# Nanobody changes against an HTH cro/C1-type domain protein

An arginine on one of the target's helices stood out at this site, touched by all three CDR loops of the starting nanobody, with leucines and a phenylalanine offering hydrophobic surface nearby. The target was an HTH cro/C1-type domain-containing protein from Alphaproteobacteria. All structures and outcomes here were computed, and none was tested at the bench.

Target sequence: MVAANPDPIDVHVGSRVRLRRTLLGMSQEKLGDALGLTFQQIQKYERGANRIGSSRLFKLSQILDVPVSFFFDDMPESVEFANRGMSDSPAEPFEADQLSKRETLELVRAYYRIEQPKVRKRMFELVKSIAQNED

Starting nanobody: QVQLQESGGGLVQAGGSLRLSCVASGRTEDIPVRVWFRQAPGKERKFVAAIDGVSKLYAESVKGRFTISRDNAKNTVHLQMNSLKPEDTAVYYCHSEPDYSSHKYWGKGTQVTVSS

In silico complex, binder last:
Amino acid sequence: MVAANPDPIDVHVGSRVRLRRTLLGMSQEKLGDALGLTFQQIQKYERGANRIGSSRLFKLSQILDVPVSFFFDDMPESVEFANRGMSDSPAEPFEADQLSKRETLELVRAYYRIEQPKVRKRMFELVKSIAQNED
Amino acid sequence: QVQLQESGGGLVQAGGSLRLSCVASGRTEDIPVRVWFRQAPGKERKFVAAIDGVSKLYAESVKGRFTISRDNAKNTVHLQMNSLKPEDTAVYYCHSEPDYSSHKYWGKGTQVTVSS
């Protein structure tokens, strides 16, 4: 059978599980016991060979005493760029005070008054292009 | 069995830098994770940083000042310590354990002293 290359996100998540488990002094067997899994299954998760489903990831966060976000923290830029084709725009920090400004409301209202979605997209892309050139 | 040897400790003034090394020998394929701990006199050992491949984790007190890295060709993990503070004074220990067992490997430690 053909060996599949693990998803870089699954590899990262698995490494975070292994790091936290190791810091807690917990063996793969003990973690497996807590989840009703064998240590071999834990090994596959930690190497990214098996994807961790959302319910199991939540249980892992409970057992390892971390928020679920821990497993996605500090993701390397190479992993993020490998997945950029899945999204048109990478997520950037968004400051809450910008959402409350009157200018922001007016901009959003004007943007959606443009009825043709293709025209709206072109305007969106233009704003991004101008913003990148400001640096 | 695995042996861990720390080096690079010493005396440095506050604001200075040191680079610690942890060389592993023996069955190093069994220890994918390498961890630095430190222990000040009369205190418990505290986590400093860990590395697993390129994935890294830092204690909050050292984030932005310390950088952990790995040289697989030499089976060596480094801890670059910048902007050192007197509270960083401790014996620094290299630690690892195999994924499938609870056997733990510790180095003998290297002393870091930061004077004000």
């Amino acid at each position: 059978m053909v060996a599949a290359n693990p998803d870089p996100i699954d590899v990262h998540v698995g490494s975070r599980v292994r790091l936290r488990r190791t810091l807690l002094g917990m063996s793969q067997e003990k973690l497996g016991d807590a989840l009703g899994l064998t240590f071999q299954q834990i090994q596959k998760y930690e190497r990214g060979a098996n994807r961790i489903g959302s319910s199991r990831l939540f249980k892992l966060s409970q057992i390892l005493d971390v928020p679920v976000s821990f497993f996605f923290d500090d993701m390397p830029e190479s992993v993020e760029f490998a997945n950029r084709g899945m999204s048109d725009s990478p997520a950037e920090p968004f400051e809450a005070d910008q959402l409350s400004k009157r200018e922001t409301l007016e901009l959003v209202r004007a943007y959606y008054r443009i009825e043709q979605p293709k025209v709206r997209k072109r305007m969106f892309e233009l704003v991004k292009s101008i913003a990148q050139n400001e640096d | 069995q695995v042996q861990l040897q720390e080096s690079g400790g010493g005396l440095v003034q506050a604001g200075g830098s040191l680079r610690l090394s942890c060389v592993a020998s023996g069955r190093t394929e069994d220890i994918p994770v390498r961890v630095w701990f430190r222990q000040a006199p009369g205190k418990e050992r505290k986590f400093v940083a860990a590395i697993d491949g390129v994935s890294k984790l830092y204690a909050e007190s050292v984030k932005g000042r310390f950088t952990i890295s790995r040289d697989n060709a030499k089976n060596t993990v480094h801890l670059q310590m910048n902007s050192l503070k007197p509270e960083d004074t401790a014996v620094y220990y290299c630690h690892s354990e195999p994924d499938y067992s609870s056997h733990k490997y510790w180095g003998k430690g290297t002393q870091v002293t930061v004077s004000s």

Numbering runs sequentially along each chain and follows no antibody scheme. The arginine was the target's Arg18. Each round changed the nanobody and compared it with the reference, the best design up to that point.

## Lys56 to Met

Engineered into the starting design, Lys56 to Met was predicted to preserve binding. This CDR2 residue had hydrogen-bonded to the target's Arg16 through its backbone, which methionine could also do in principle. The variant's pose was too uncertain to confirm that, and the reference stayed.

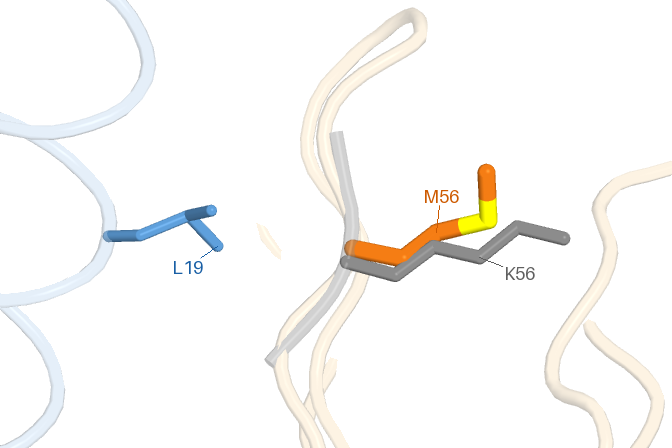
Lys56 to Met near the target's Leu19, with the old side chain gray, the new one orange and target residues blue. Each close-up shows one of several predicted models, with close polar atoms joined by dashes; the text goes by what most predictions agree on, which may be fewer bonds.

## Leu57 to Phe

The modelled grip of the Leu57 to Phe variant loosened. The CDR2 leucine had rested against the target's Leu23 and Phe70. No reliable pose emerged for the variant, but a larger, rigid ring may have fitted that hydrophobic patch poorly.

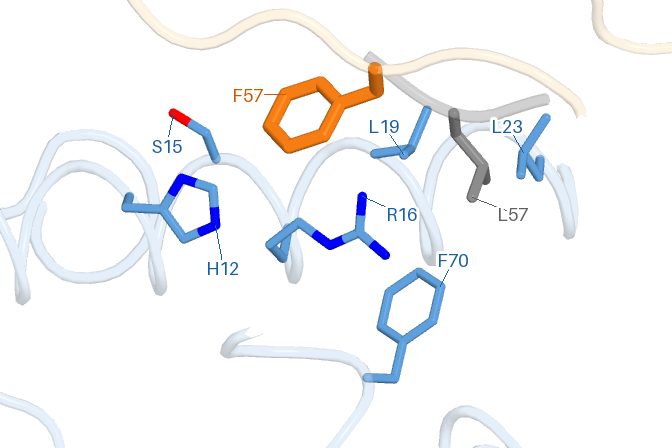
Leu57 to Phe among the target's Arg16, Leu19, Leu23 and Phe70.

## Lys104 to Glu

As for Lys104 to Glu, predicted binding worsened. The CDR3 lysine had only grazed the target's Gly25, and the variant could not be placed with confidence. Reversing the charge may have mattered, though so faint a contact explained little.

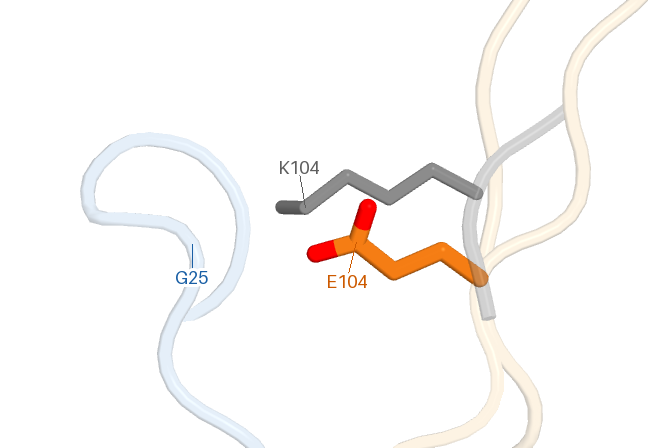
Lys104 to Glu beside the target's Gly25.

## Glu97 to Asp

Under Glu97 to Asp, the computed affinity did not appreciably move. The CDR3 glutamate had lain against the target's Thr22. Aspartate kept the charge on a shorter side chain, but its contacts were unresolved, and the change was not kept.

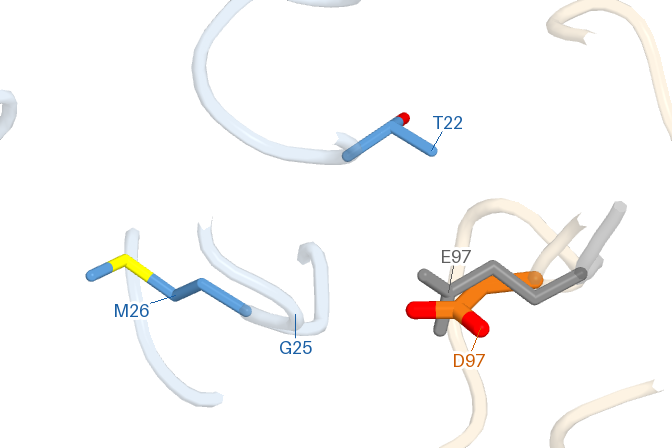
Glu97 to Asp near the target's Thr22, Gly25 and Met26.

## Ala50 to Leu and Asp99 to Ile

With Ala50 to Leu and Asp99 to Ile, the target was predicted to find the nanobody a looser partner. Ala50 in CDR2 had brushed the target's Leu19 and Leu23. Asp99 in CDR3 had formed salt bridges with the target's Arg18 and Arg21 and a backbone hydrogen bond with its Gln28, while lying near the like-charged Glu46. Isoleucine cannot form salt bridges, but without a dependable pose or separate variants, neither change could be singled out.

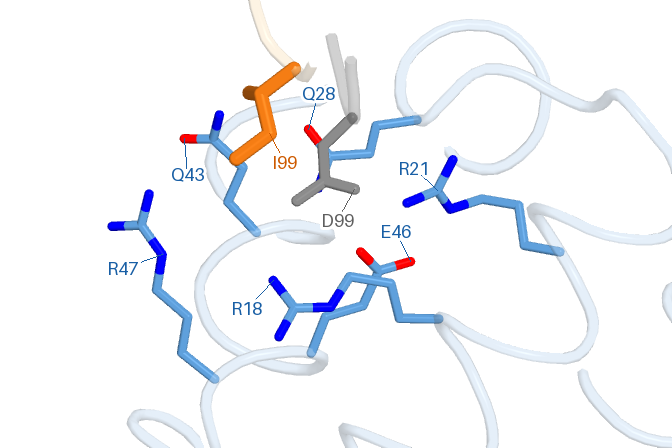
Asp99 to Ile, laid onto the earlier pose, near the target's Arg18, Arg21, Gln28 and Glu46.

## Asp30 to Gly and Ser55 to Ala

With Asp30 to Gly and Ser55 to Ala, predicted binding came out about equal to the reference, which stayed. Asp30 in CDR1 had made no lasting contact, while Ser55 in CDR2 had hydrogen-bonded to the target's Ser15. Alanine lacks the hydroxyl, so that bond may have been dispensable, although the variant's pose was uncertain.

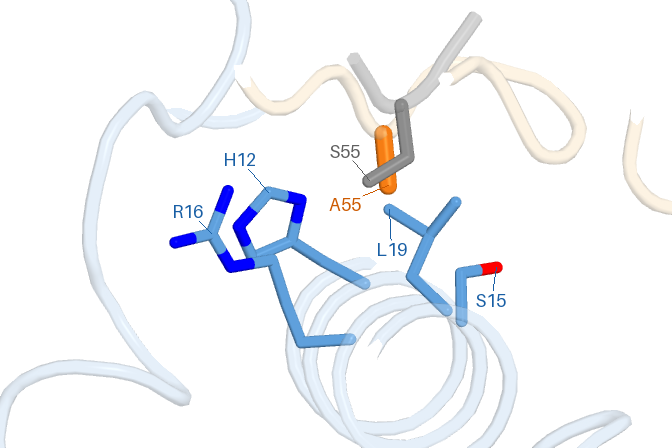
Ser55 to Ala beside the target's His12, Ser15, Arg16 and Leu19.

## Ser55 to Gly and Lys104 to Asp

Engineered into the reference, Ser55 to Gly and Lys104 to Asp loosened computed binding, leaving no trustworthy pose. Glycine removed the side chain that had bonded to the target's Ser15, and aspartate replaced the lysine near its Gly25. The result echoed the earlier acid at nanobody position 104, but a more flexible CDR2 could also have contributed.

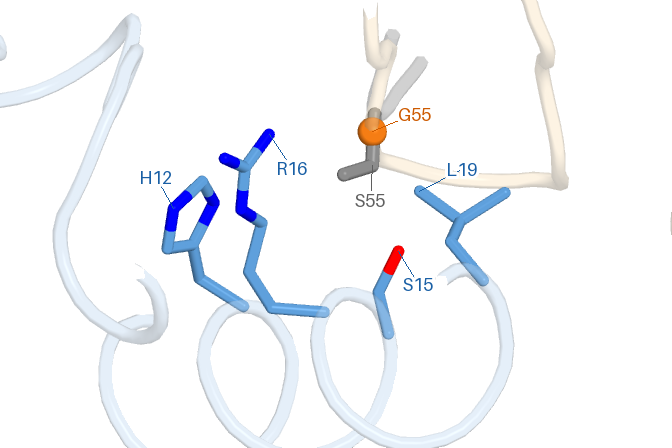
Ser55 to Gly near the target's His12, Ser15, Arg16 and Leu19.

## Pro32 to Asn and Tyr100 to Lys

The predicted grip of the variant carrying Pro32 to Asn and Tyr100 to Lys tightened, and it became the reference. Asn32 in CDR1 lay against the target's Arg18 as proline had, and Lys100 in CDR3 took over tyrosine's contact with the target's Phe39. Lysine's long aliphatic stem can pack against a ring in this way. The nanobody's Asp99 stopped packing against Arg18 but kept the salt bridge. These contacts neither explained the gain nor showed which change supplied it.

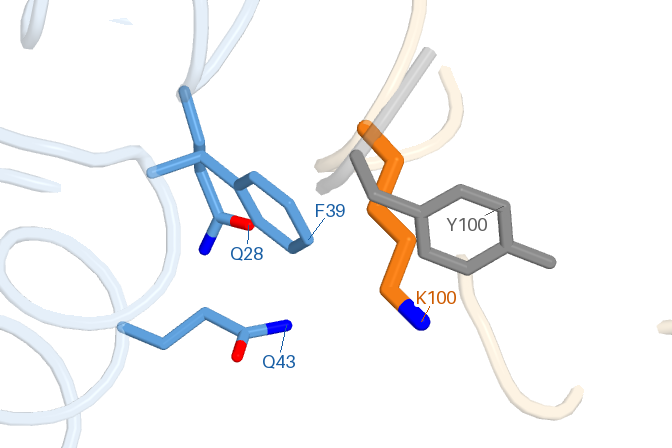
Tyr100 to Lys beside the target's Gln28, Phe39 and Gln43.

## Ser55 to Gly and Asp99 to Ala

For Ser55 to Gly with Asp99 to Ala, modelled binding worsened, and the pose was unreliable. The serine had touched the target's Ser15 and Leu19, while the aspartate had paired with its Arg18 and Arg21. Losing those charge pairs was a plausible cause, though the glycine could have shared the cost.

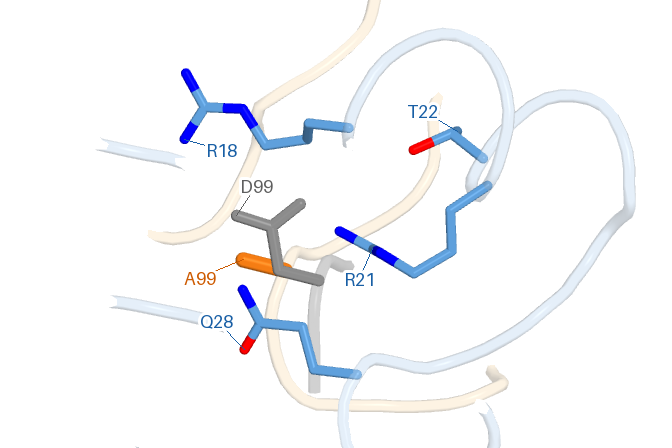
Asp99 to Ala, laid onto the earlier pose, near the target's Arg18, Arg21, Thr22 and Gln28.

## Asp52 to Lys

Under Asp52 to Lys, predicted affinity moved far downward. The CDR2 aspartate had formed a salt bridge with the target's Arg18, hydrogen-bonded to its Ser15 and touched its Leu19. The variant had no dependable pose, but it probably suffered from losing the acid and facing the arginine with another positive charge.

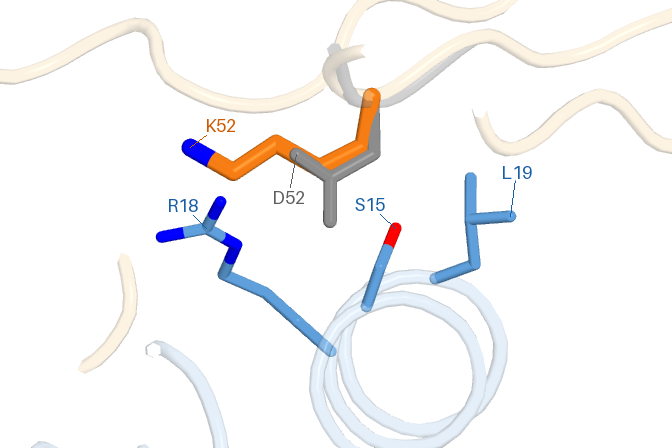
Asp52 to Lys, laid onto the earlier pose, beside the target's Ser15, Arg18 and Leu19.

## Glu97 to Gln

Given Glu97 to Gln, the nanobody was expected to be a much tighter partner, and the change was carried forward. In the reference, glutamate had only skimmed the target's Thr22, Gly25 and Met26. Glutamine settled against Gly25 and hydrogen-bonded to the backbone of Met26. An amide can donate a hydrogen to a backbone carbonyl, as a charged carboxylate cannot, which may explain why aspartate had brought no such gain.

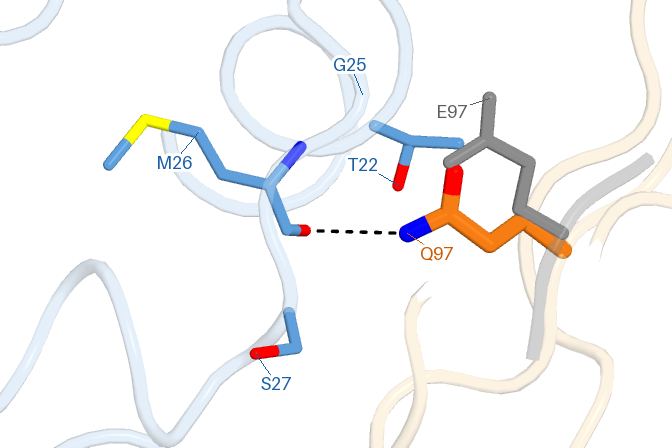
Glu97 to Gln beside the target's Thr22, Gly25, Met26 and Ser27.

## Ser102 to Gly

With Ser102 to Gly, computed binding came out stronger, giving a new reference. The CDR3 serine had lightly touched the target's Gly25 and Ser27, and glycine grazed only Ser27. The added contacts lay elsewhere: the nanobody's Gln97 met the target's Thr22, and its Lys100 gained packing and a backbone-to-backbone hydrogen bond with the target's Glu29. Glycine's conformational freedom may have let the loop sit closer.

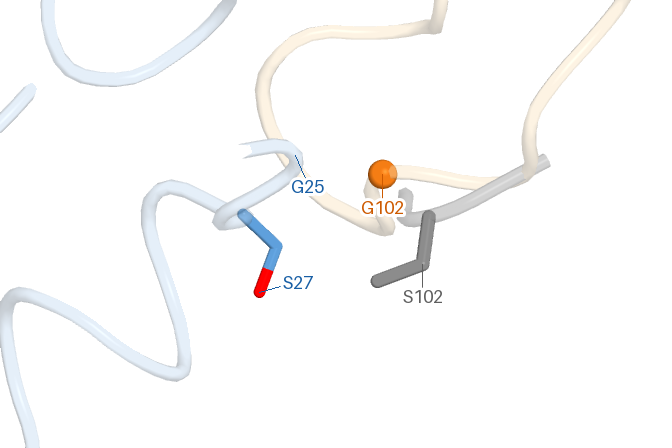
Ser102 to Gly near the target's Gly25 and Ser27.

## Lys100 to Arg

Engineered into the reference, Lys100 to Arg preserved predicted binding and was not adopted. Arginine kept the backbone bond with the target's Glu29 and the packing against its Glu29 and Phe39. It also added a salt bridge to Glu29, perhaps offset by the cost of stripping water from both charges.

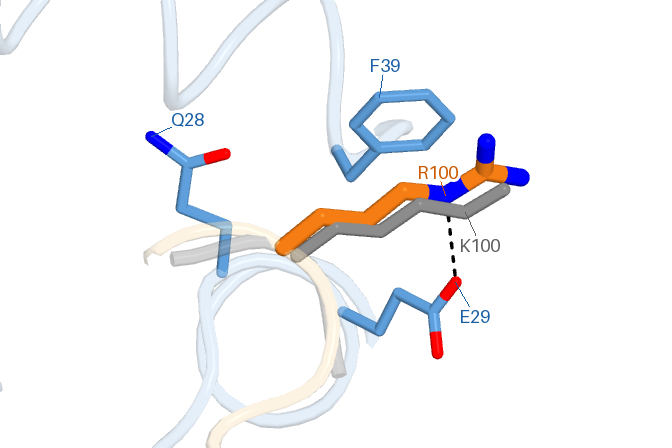
Lys100 to Arg beside the target's Gln28, Glu29 and Phe39.

## Asp52 to Gln and Gly102 to His

The modelled grip of the variant with Asp52 to Gln and Gly102 to His loosened greatly, and its pose could not be trusted. Glutamine removed the charge that had paired with the target's Arg18, consistent with the earlier loss at nanobody position 52. Histidine also put bulk where glycine had skimmed the target's Ser27, so either change could have been responsible.

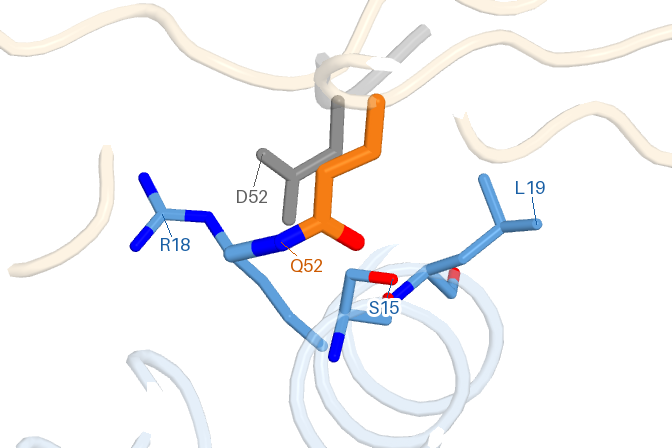
Asp52 to Gln near the target's Ser15, Arg18 and Leu19.

## Pro98 to Asp

In the case of Pro98 to Asp, predicted binding improved, and the variant became the reference. Neither residue at this CDR3 position touched the target steadily. Elsewhere, the nanobody's Leu57 gained contact with the target's Leu19, and its Lys100 a backbone-to-backbone bond with the target's Gln28. Its Asp99 lost the salt bridge to Arg18, and its Lys104 stopped packing against Gly25. The benefit was presumably indirect, perhaps from freeing the loop of proline's constraint.

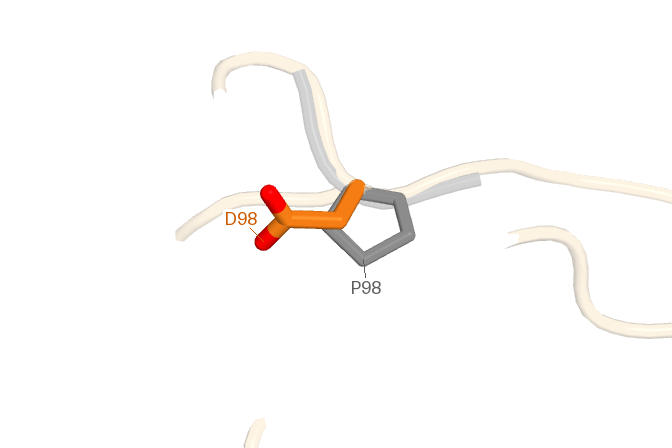
Pro98 to Asp, with no target residue close enough to be drawn.

## Lys56 to Val

Under Lys56 to Val, computed affinity held steady, and lysine was retained. Valine made the same backbone hydrogen bond to the target's Arg16. Together with the methionine result, this suggested that the side chain mattered little here.

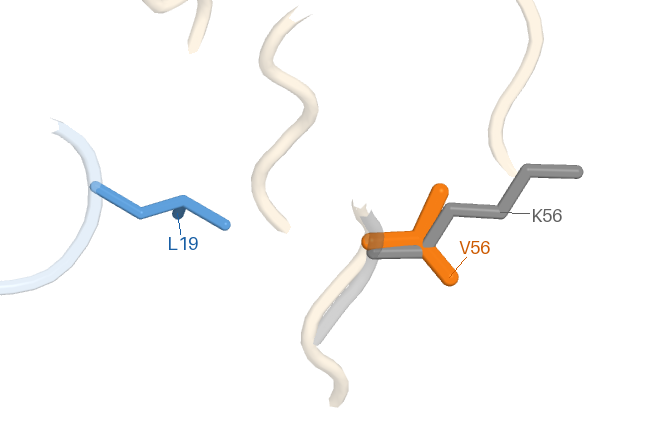
Lys56 to Val near the target's Leu19.

## Val33 to Asp

With Val33 to Asp, the target was predicted to find the nanobody a far looser partner. Like valine, the CDR1 aspartate lay against the target's Arg18 and Thr22, and it added a salt bridge to Arg18. The nanobody's Asp52 gained packing against that arginine and its Asp99 regained a salt bridge to it, while its Lys100 lost the backbone bond with the target's Gln28. Crowding acids around one arginine, or burying a charge where valine had fitted, may have outweighed the new pairs.

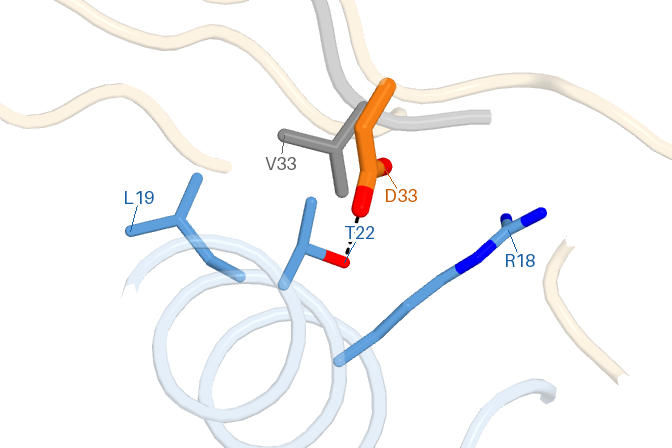
Val33 to Asp beside the target's Arg18, Leu19 and Thr22.

## The resulting design and what the target favored

The best design carried Pro32 to Asn, Glu97 to Gln, Pro98 to Asp, Tyr100 to Lys and Ser102 to Gly. It was predicted to bind far better than the start, with a confidently modelled interface.

Final nanobody: QVQLQESGGGLVQAGGSLRLSCVASGRTEDINVRVWFRQAPGKERKFVAAIDGVSKLYAESVKGRFTISRDNAKNTVHLQMNSLKPEDTAVYYCHSQDDKSGHKYWGKGTQVTVSS

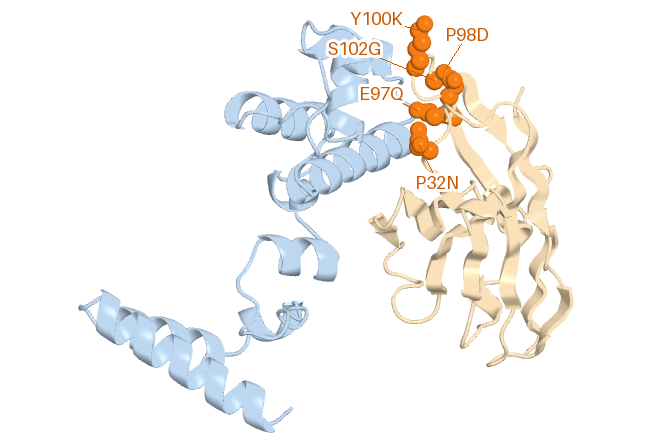
The final complex, with the target pale blue, the nanobody pale orange and side chains that differ from the start as orange spheres.

The predictions favored an acid at nanobody position 52, paired with the target's Arg18, and a small hydrophobic residue at 33 beside it. Asp99, bridging to the target's Arg21, also appeared worth keeping, although it was never changed alone. The nanobody's Leu57 covered the target's Leu19 and Phe70, while its Val35 and Phe47, both left untested, covered Leu23.

In CDR3, the predictions favored a neutral amide at 97 to bond with the backbone of the target's Met26. Lysine or arginine served equally at 100, against the target's Glu29 and Phe39. Aspartate at 98 and glycine at 102 seemed to help through loop shape, and Lys104 ended up hydrogen-bonded to the backbone of the target's Gly25.

The predictions argued against lysine at nanobody position 52, phenylalanine at 57 and acids at 33 or 104. Added salt bridges alone were no guide to stronger predicted binding.